Mutating a minibinder against the sulfurtransferase DsrE

The target, DsrE from Gammaproteobacteria, has the sequence: MPKSVAVMILASPYGGTSSQTALHYCQALLEQGHSIYRLFFYNEGAYNAIATSESSQDELNICSAWQQLVQSNKLDAVVCIASGLKRGVLNESEAKRYEKPCAPLANGFELSGLGQWVDAVNNADQHIVFGG

The starting binder, 94 residues long, has the sequence: GLVYEDENGEEKKIENAEDVKEFVAYIKAQAGDADPEADLHKQATGLFKNSPETRILKDMFELFLKQAKEKGRSYEVLLDKLEAFLTSALAMLQ

A model of the two together, with the target as the first chain:
């Protein structure tokens, strides 16, 4: 029976494997016919949503892989706005508001508040958190 | 951090998912039949000290309860969602 899952990602794309594990979990979930209610990136997880990172030719670009997953499946992907602002992961409007020179948030992600996670906990069938 | 007082007056810490399950079981065991949601609110609000570290979590908890009430959640569904909420809240504190 299909389930909807709320996924919180606390892990940076770098320095560990938790973000890549979360990415693979989400891929498998969708392949099995389940749905993702919302992806919520918090704290160091905000770095997964950067458009401007680059990997060596032999490595998976985790940030690009997240963006591709989000856009291909039209997922509801949210970066905590406080987490993003603190880490320089700005969209165009926040970059303009704070007079910053660039807006590195990848297309497909939204900056929003913790209420989006509360909504997901209340409405999704299941949840999972990938730690940092 | 998150702490509560058990039925013996002893302080218990909530530091991991197992502790969350133990707390939810404790609340379930303490709930009266008359108004279990009020009992839950009373017991759970003690988790959130009014400090910078837990103030945001307290606001999220109040929103969580408001949304659950608007959806007409049964007490059993509310406890399952509370477990999910607290597990994510612990991760956010780290």
């Amino acid at each position: 029976m299909p389930k909807s899952v709320a996924v919180m990602i606390l892990a940076s794309p770098y320095g560990g494997t938790s973000s890549q594990t979360a990415l693979h979990y989400c891929q498998a979930l969708l392949e099995q016919g389940h749905s993702i209610y919302r992806l919520f990136f918090y704290n160091e997880g905000a770095y997964n949503a950067i458009a401007t990172s680059e990997s060596s030719q032999d490595e998976l670009n985790i940030c690009s892989a997240w963006q591709q997953l989000v856009q291909s499946n039209k997922l509801d992907a949210v970066v905590c706005i406080a987490s993003g602002l603190k880490r320089g992961v700005l969209n165009e409007s926040e970059a303009k508001r704070y007079e910053k020179p660039c807006a590195p948030l990848a297309n497909g992600f939204e900056l929003s508040g913790l209420g989006q996670w509360v909504d997901a906990v209340n409405n999704a069938d299941q949840h999972i958190v990938f730690g940092g | 951090g998150l702490v509560y007082e058990d039925e013996n007056g002893e302080e218990k810490k909530i530091e991991n998912a197992e502790d969350v399950k133990e707390f939810v079981a404790y609340i379930k065991a303490q709930a009266g039949d008359a108004d279990p949601e009020a009992d839950l609110h009373k017991q759970a609000t003690g988790l959130f000290k009014n400090s910078p570290e837990t103030r945001i979590l307290k606001d999220m908890f109040e929103l969580f309860l408001k949304q659950a009430k608007e959806k007409g959640r049964s007490y059993e569904v509310l406890l399952d969602k509370l477990e999910a909420f607290l597990t994510s809240a612990l991760a956010m504190l780290q």

The site centres on the target helix that includes Leu114 through Asn123, together with neighbouring strands. Leu114, Trp117, Val118 and Val121 give this helix a hydrophobic face, which ends in the polar pair Asn122 and Asn123. The strands contribute Met8, Tyr42, His127 and Val129. All structures and outcomes here are computed predictions, with no experimental measurements behind them.

The binder meets the site with its third and fourth helices. On helix 3, Met60, Leu63 and Phe64 cover the target's Leu114, Val118 and Val121, while Gln67 and Lys71 hydrogen-bond to its two asparagines. Arg73 reaches in from the connecting loop, and helix 4 presents Lys81, Ala84, Ser88, Ala91 and Met92. Each mutant is made from, and compared with, the best design so far, called the incumbent.

The first mutant is S88N, and its predicted outcome is, in short, much worse. The binder's Ser88 sits against target Trp117 and hydrogen-bonds to it. Asparagine keeps both interactions and also reaches target Val129, while binder Ala84 exchanges its packing against target His127 for a backbone hydrogen bond. Little is visibly lost, but the change at Ala84 suggests that the larger side chain disturbs the seating of helix 4. Ser88 stays.

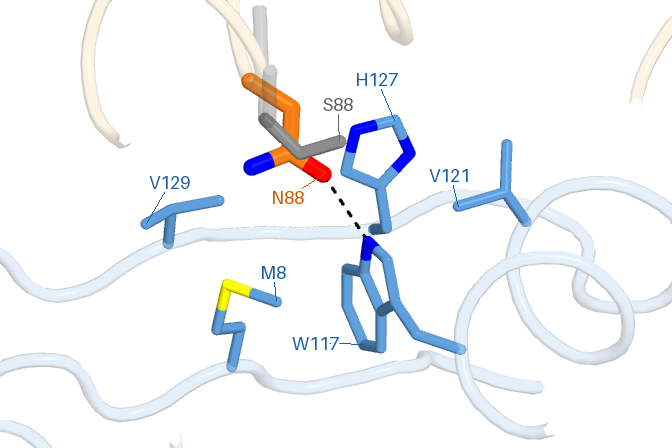
S88N is shown with target Met8, Trp117, Val121, His127 and Val129, with the old side chain in gray, the new one in orange and the target's residues in blue. Throughout, dashed lines are the polar contacts of just the one model drawn; the discussion ignores those that don't recur across predictions.

If the binder undergoes A68Y, its complex with the target is predicted to form far less readily. Ala68, on binder helix 3, only grazes target Asn122, and tyrosine does no more despite its size. The contacts do not explain the decline, although a large ring may be hard to accommodate here. Alanine is kept.

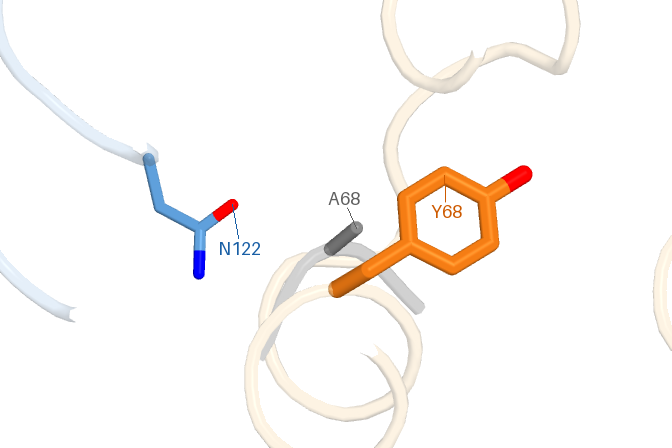
A68Y is shown beside target Asn122.

With S88Y present, the binder's hold on the target is expected to loosen greatly. Where serine makes a compact hydrogen bond to target Trp117, the tyrosine mutant cannot be placed reliably on the target. Since asparagine also fares badly, a reasonable inference is that binder position 88 has room only for a small side chain.

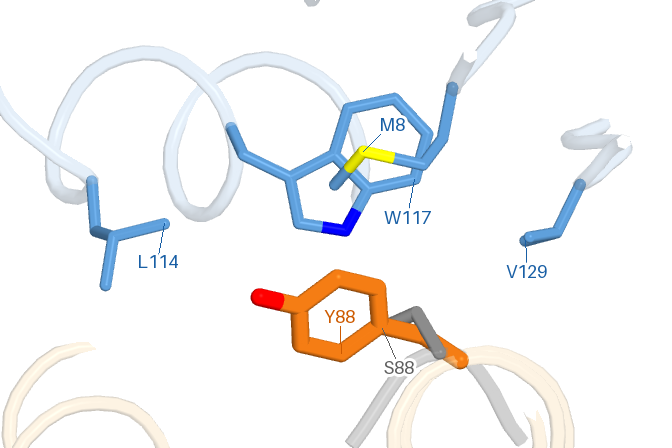
S88Y is shown among target Met8, Leu114, Trp117 and Val129.

For K81I, the computed binding outlook is strongly negative. The binder's Lys81 lies against target Asn122 and donates hydrogen bonds to the backbone of target Val121 and Ala124. The mutant's binding geometry is too uncertain to give new contacts. A branched hydrocarbon may be a poor neighbour for the carbonyl oxygens exposed at the end of the target helix.

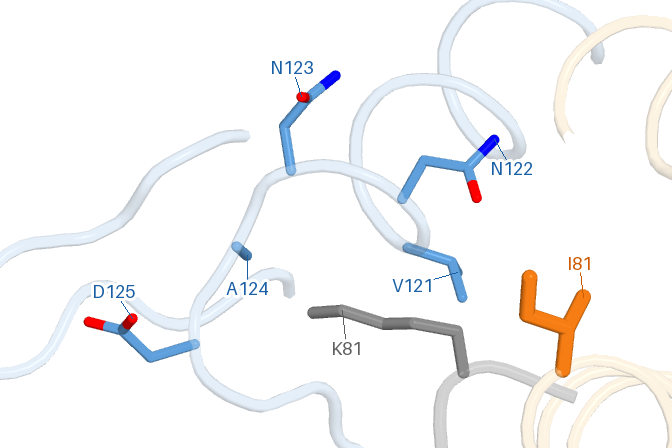
K81I is shown with the target segment from Val121 to Asp125.

Put briefly, the prediction for M92K is far worse. Met92, on binder helix 4, nestles among target Met8, Tyr42 and Leu114, whereas the lysine mutant yields no dependable arrangement of the complex. Lysine is long and flexible like methionine, but burying its charge in this hydrophobic patch would probably be costly.

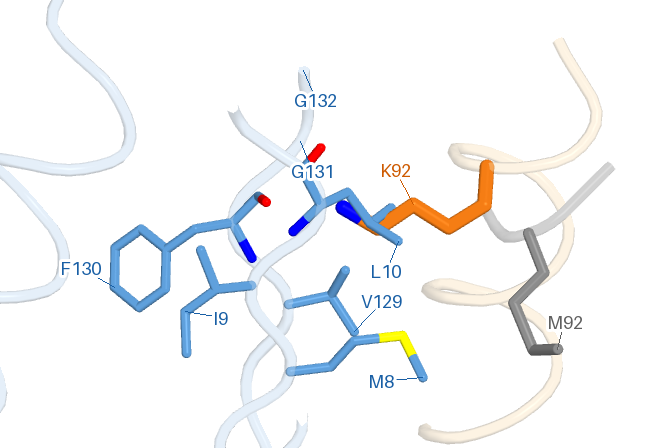
M92K, laid onto the earlier design's pose, is shown near target Met8 to Leu10 and Val129 to Gly132.

If the binder takes on Q67E, the complex is expected to form much less readily. The hydrogen bond from binder Gln67 to target Asn122 disappears, and the new carboxylate lies close to target Asp119. Glutamine and glutamate have nearly the same shape, so the likely causes are repulsion between negative charges and the loss of the amide donor.

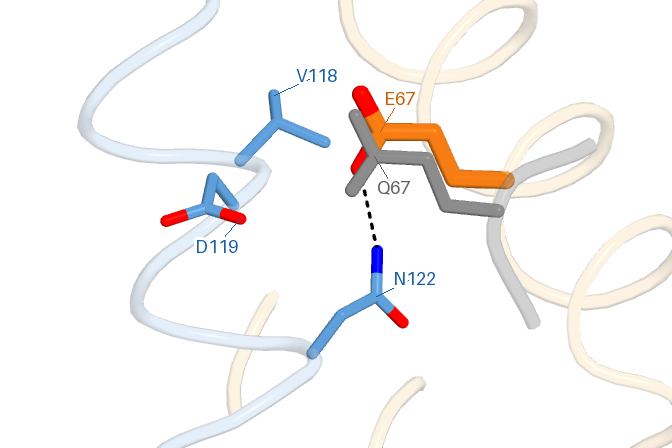
Q67E is shown with target Val118, Asp119 and Asn122.

Provided A91D is present, the modelled hold on the target weakens sharply. Aspartate rests against target Val129, as the binder's Ala91 does. The mutant even adds a hydrogen bond from binder Arg73 to target Asn123, and packing between binder Thr87 and target His127. The cost of stripping water from a carboxylate beside valine probably outweighs these gains. Added contacts need not make a better design.

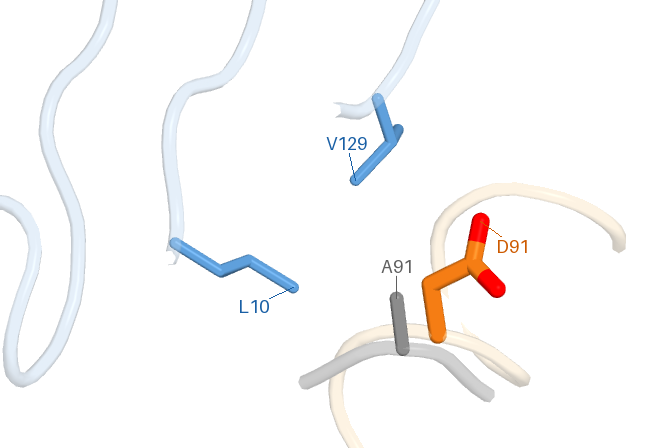
A91D is shown beside target Leu10 and Val129.

The predicted binding outlook for R73Q is very unfavourable. From the binder's loop, Arg73 hydrogen-bonds to the backbone of target Asn122, but glutamine merely brushes that residue. A long, positive side chain suits a carbonyl at the end of a helix, and the shorter, neutral amide seems unable to take over the role.

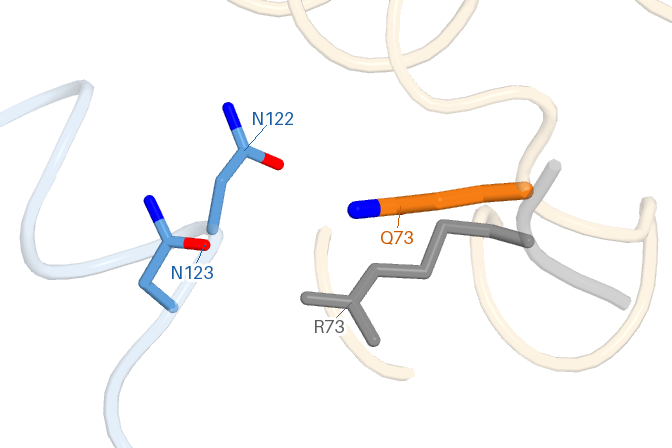
R73Q is shown with target Asn122 and Asn123.

Summed up, K81Q is predicted to be much worse. It removes the binder lysine that bonds to the backbone of target Val121 and Ala124, and no trustworthy docked structure emerges. Glutamine is polar and can donate hydrogen bonds, so polarity alone appears insufficient at this position. The starting design remains the incumbent.

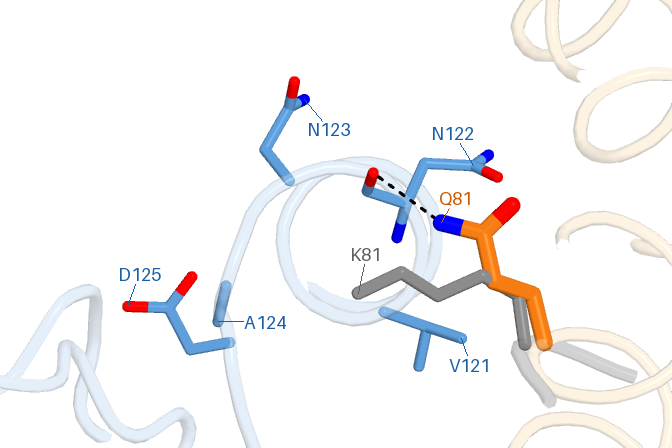
K81Q is shown against target Val121, Asn122, Asn123, Ala124 and Asp125.

If the binder undergoes R73K, the complex is predicted to form less readily. Lysine preserves both the positive charge and the hydrogen bond to the backbone of target Asn122, which may be why the setback is milder than with glutamine. Arginine is still preferred, perhaps because its broad guanidinium group offers more ways to make that bond.

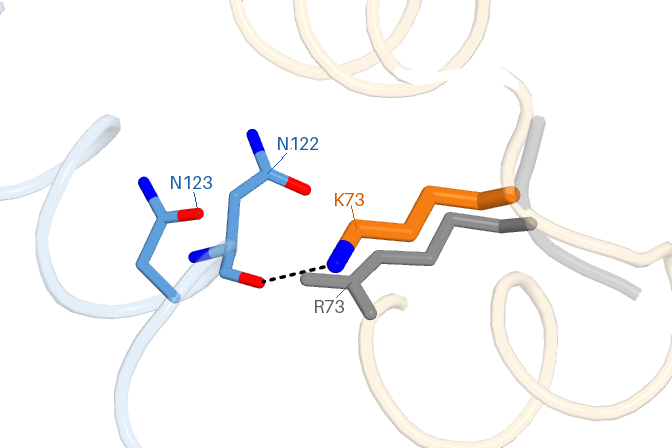
R73K is shown next to target Asn122 and Asn123.

With A91S in place, the binder's grip is expected to loosen. The methyl group of binder Ala91 lies against target Val129, while serine makes only glancing contact with Val129 and nearby Leu10. A hydroxyl probably suits these nonpolar neighbours poorly, though it is less damaging than the charge of aspartate.

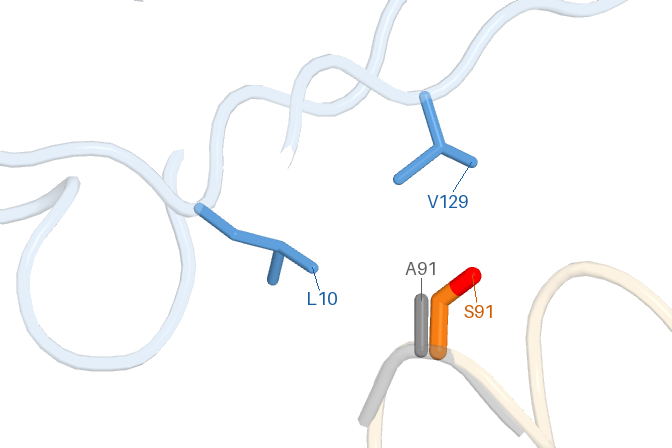
A91S is shown with target Leu10 and Val129.

For M92W, the modelled binding outlook is very poor. Methionine's fit against target Met8, Tyr42 and Leu114 gives way to a complex whose arrangement is uncertain. Tryptophan is hydrophobic but also broad and rigid, so the result suggests that this patch selects for shape as well as nonpolar character.

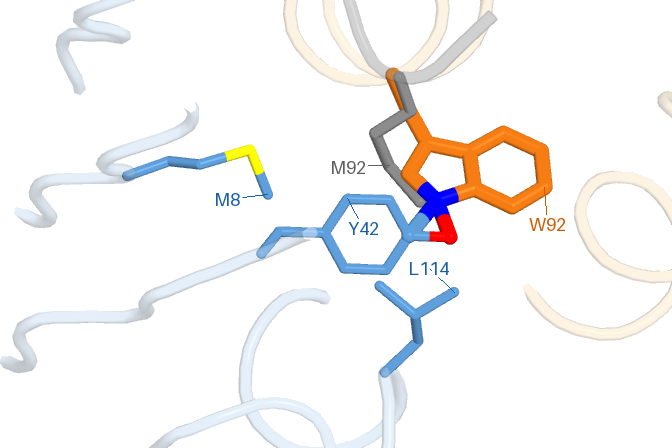
M92W is shown among target Met8, Tyr42 and Leu114.

In a word, the prediction for A91G is worse. Without its methyl group, binder position 91 loses its packing against target Val129 and only skims target Leu10. Glycine also tends to destabilize helices. Taken with aspartate and serine, it points to a preference for a small, nonpolar residue that favours a helix, and Ala91 is retained.

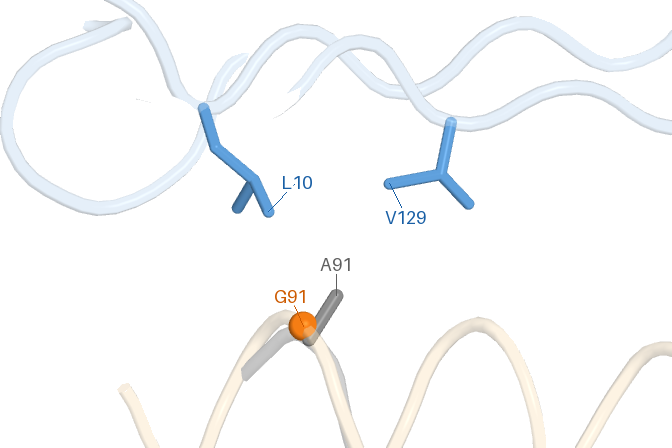
A91G is shown near target Leu10 and Val129.

If the binder undergoes K81N, its complex with the target is predicted to form more readily. Asn81 gives up lysine's hydrogen bonds to the target backbone and its contact with Asn122, and instead settles against target Val121. Elsewhere, binder Arg73 gains a hydrogen bond to target Asn123, and binder Ser88 gains packing against target Met8. Lysine's bonds are therefore dispensable. A short polar residue may let helix 4 seat itself in a way that longer glutamine and branched, nonpolar isoleucine do not. This mutant becomes the incumbent.

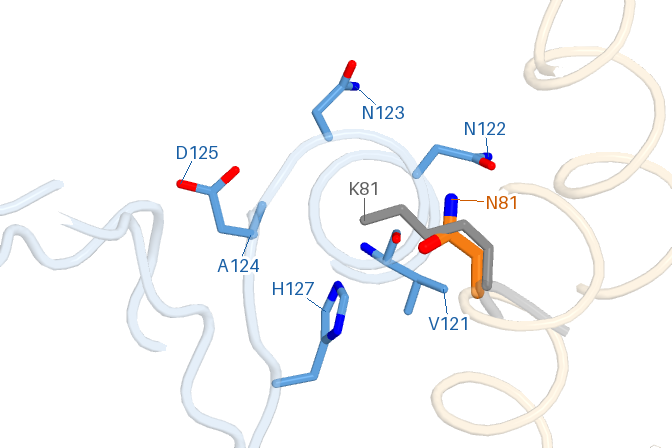
K81N is shown with target Val121 through Asp125 and His127.

Once M92I is added to the new incumbent, the hold on the target is expected to slacken considerably. Isoleucine still meets target Met8 and Tyr42 but loses Leu114. The contacts of binder Asn81 with target Val121 and of binder Ser88 with target Met8 vanish too, hinting at a shift along helix 4. Methionine seems to supply an unbranched, nonpolar reach that lysine, tryptophan and isoleucine cannot match, and it stays.

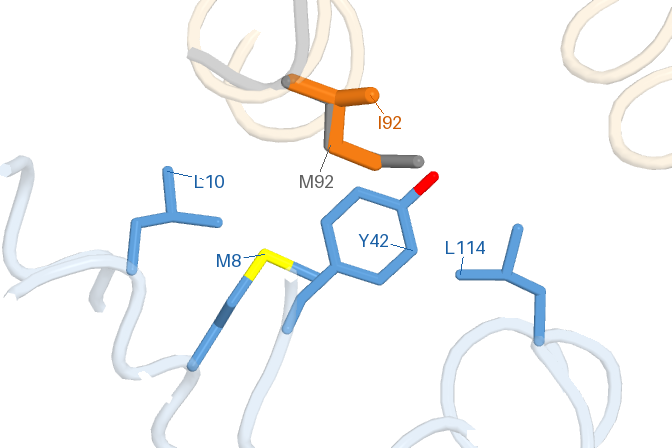
M92I is shown with target Met8, Leu10, Tyr42 and Leu114.

For L82F, the computed binding outlook is positive. Position 82 lies on binder helix 4, and neither leucine nor phenylalanine makes lasting contact with the target, so the contacts do not explain the gain. The ring may improve packing within the binder itself. The mutation is carried forward alongside K81N.

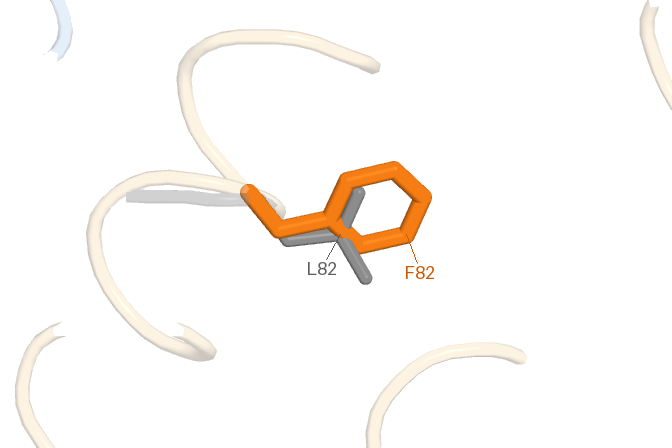
L82F is shown with no target residue close enough to be drawn.

The best design overall is K81N+L82F, which is predicted to be far better than the start and has a confidently modelled interface. Its sequence is: GLVYEDENGEEKKIENAEDVKEFVAYIKAQAGDADPEADLHKQATGLFKNSPETRILKDMFELFLKQAKEKGRSYEVLLDNFEAFLTSALAMLQ

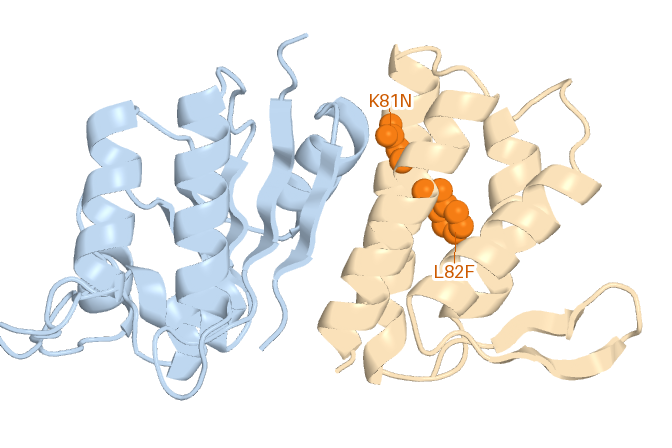
The whole final complex is shown with the target in pale blue, the binder in pale orange and the side chains changed by K81N+L82F as orange spheres.

Against this target, the predictions favour a binder that covers the hydrophobic face and supplies hydrogen bonds at its polar end. Binder Met60, Leu63 and Phe64 cover target Leu114, Val118 and Val121, and binder Lys71 bonds to target Asn123, although these positions go untested. Around target Asn122 and Asn123, the preferred partners are a neutral amide at binder position 67 and arginine at 73. Helix 4 does best with asparagine at 81 against target Val121, phenylalanine at 82 away from the interface, and a small serine at 88 against target Trp117. It also favours alanine at 91, which in the final model rests on target Leu10, and a flexible methionine at 92 spanning target Met8, Tyr42 and Leu114.

The predictions disfavour a negative charge near target Asp119 and charged residues at binder positions 91 and 92. They also argue against added bulk at 68 or 88, a shorter side chain at 73, isoleucine or glutamine at 81, serine or glycine at 91, and a branched or bulky substitute for Met92.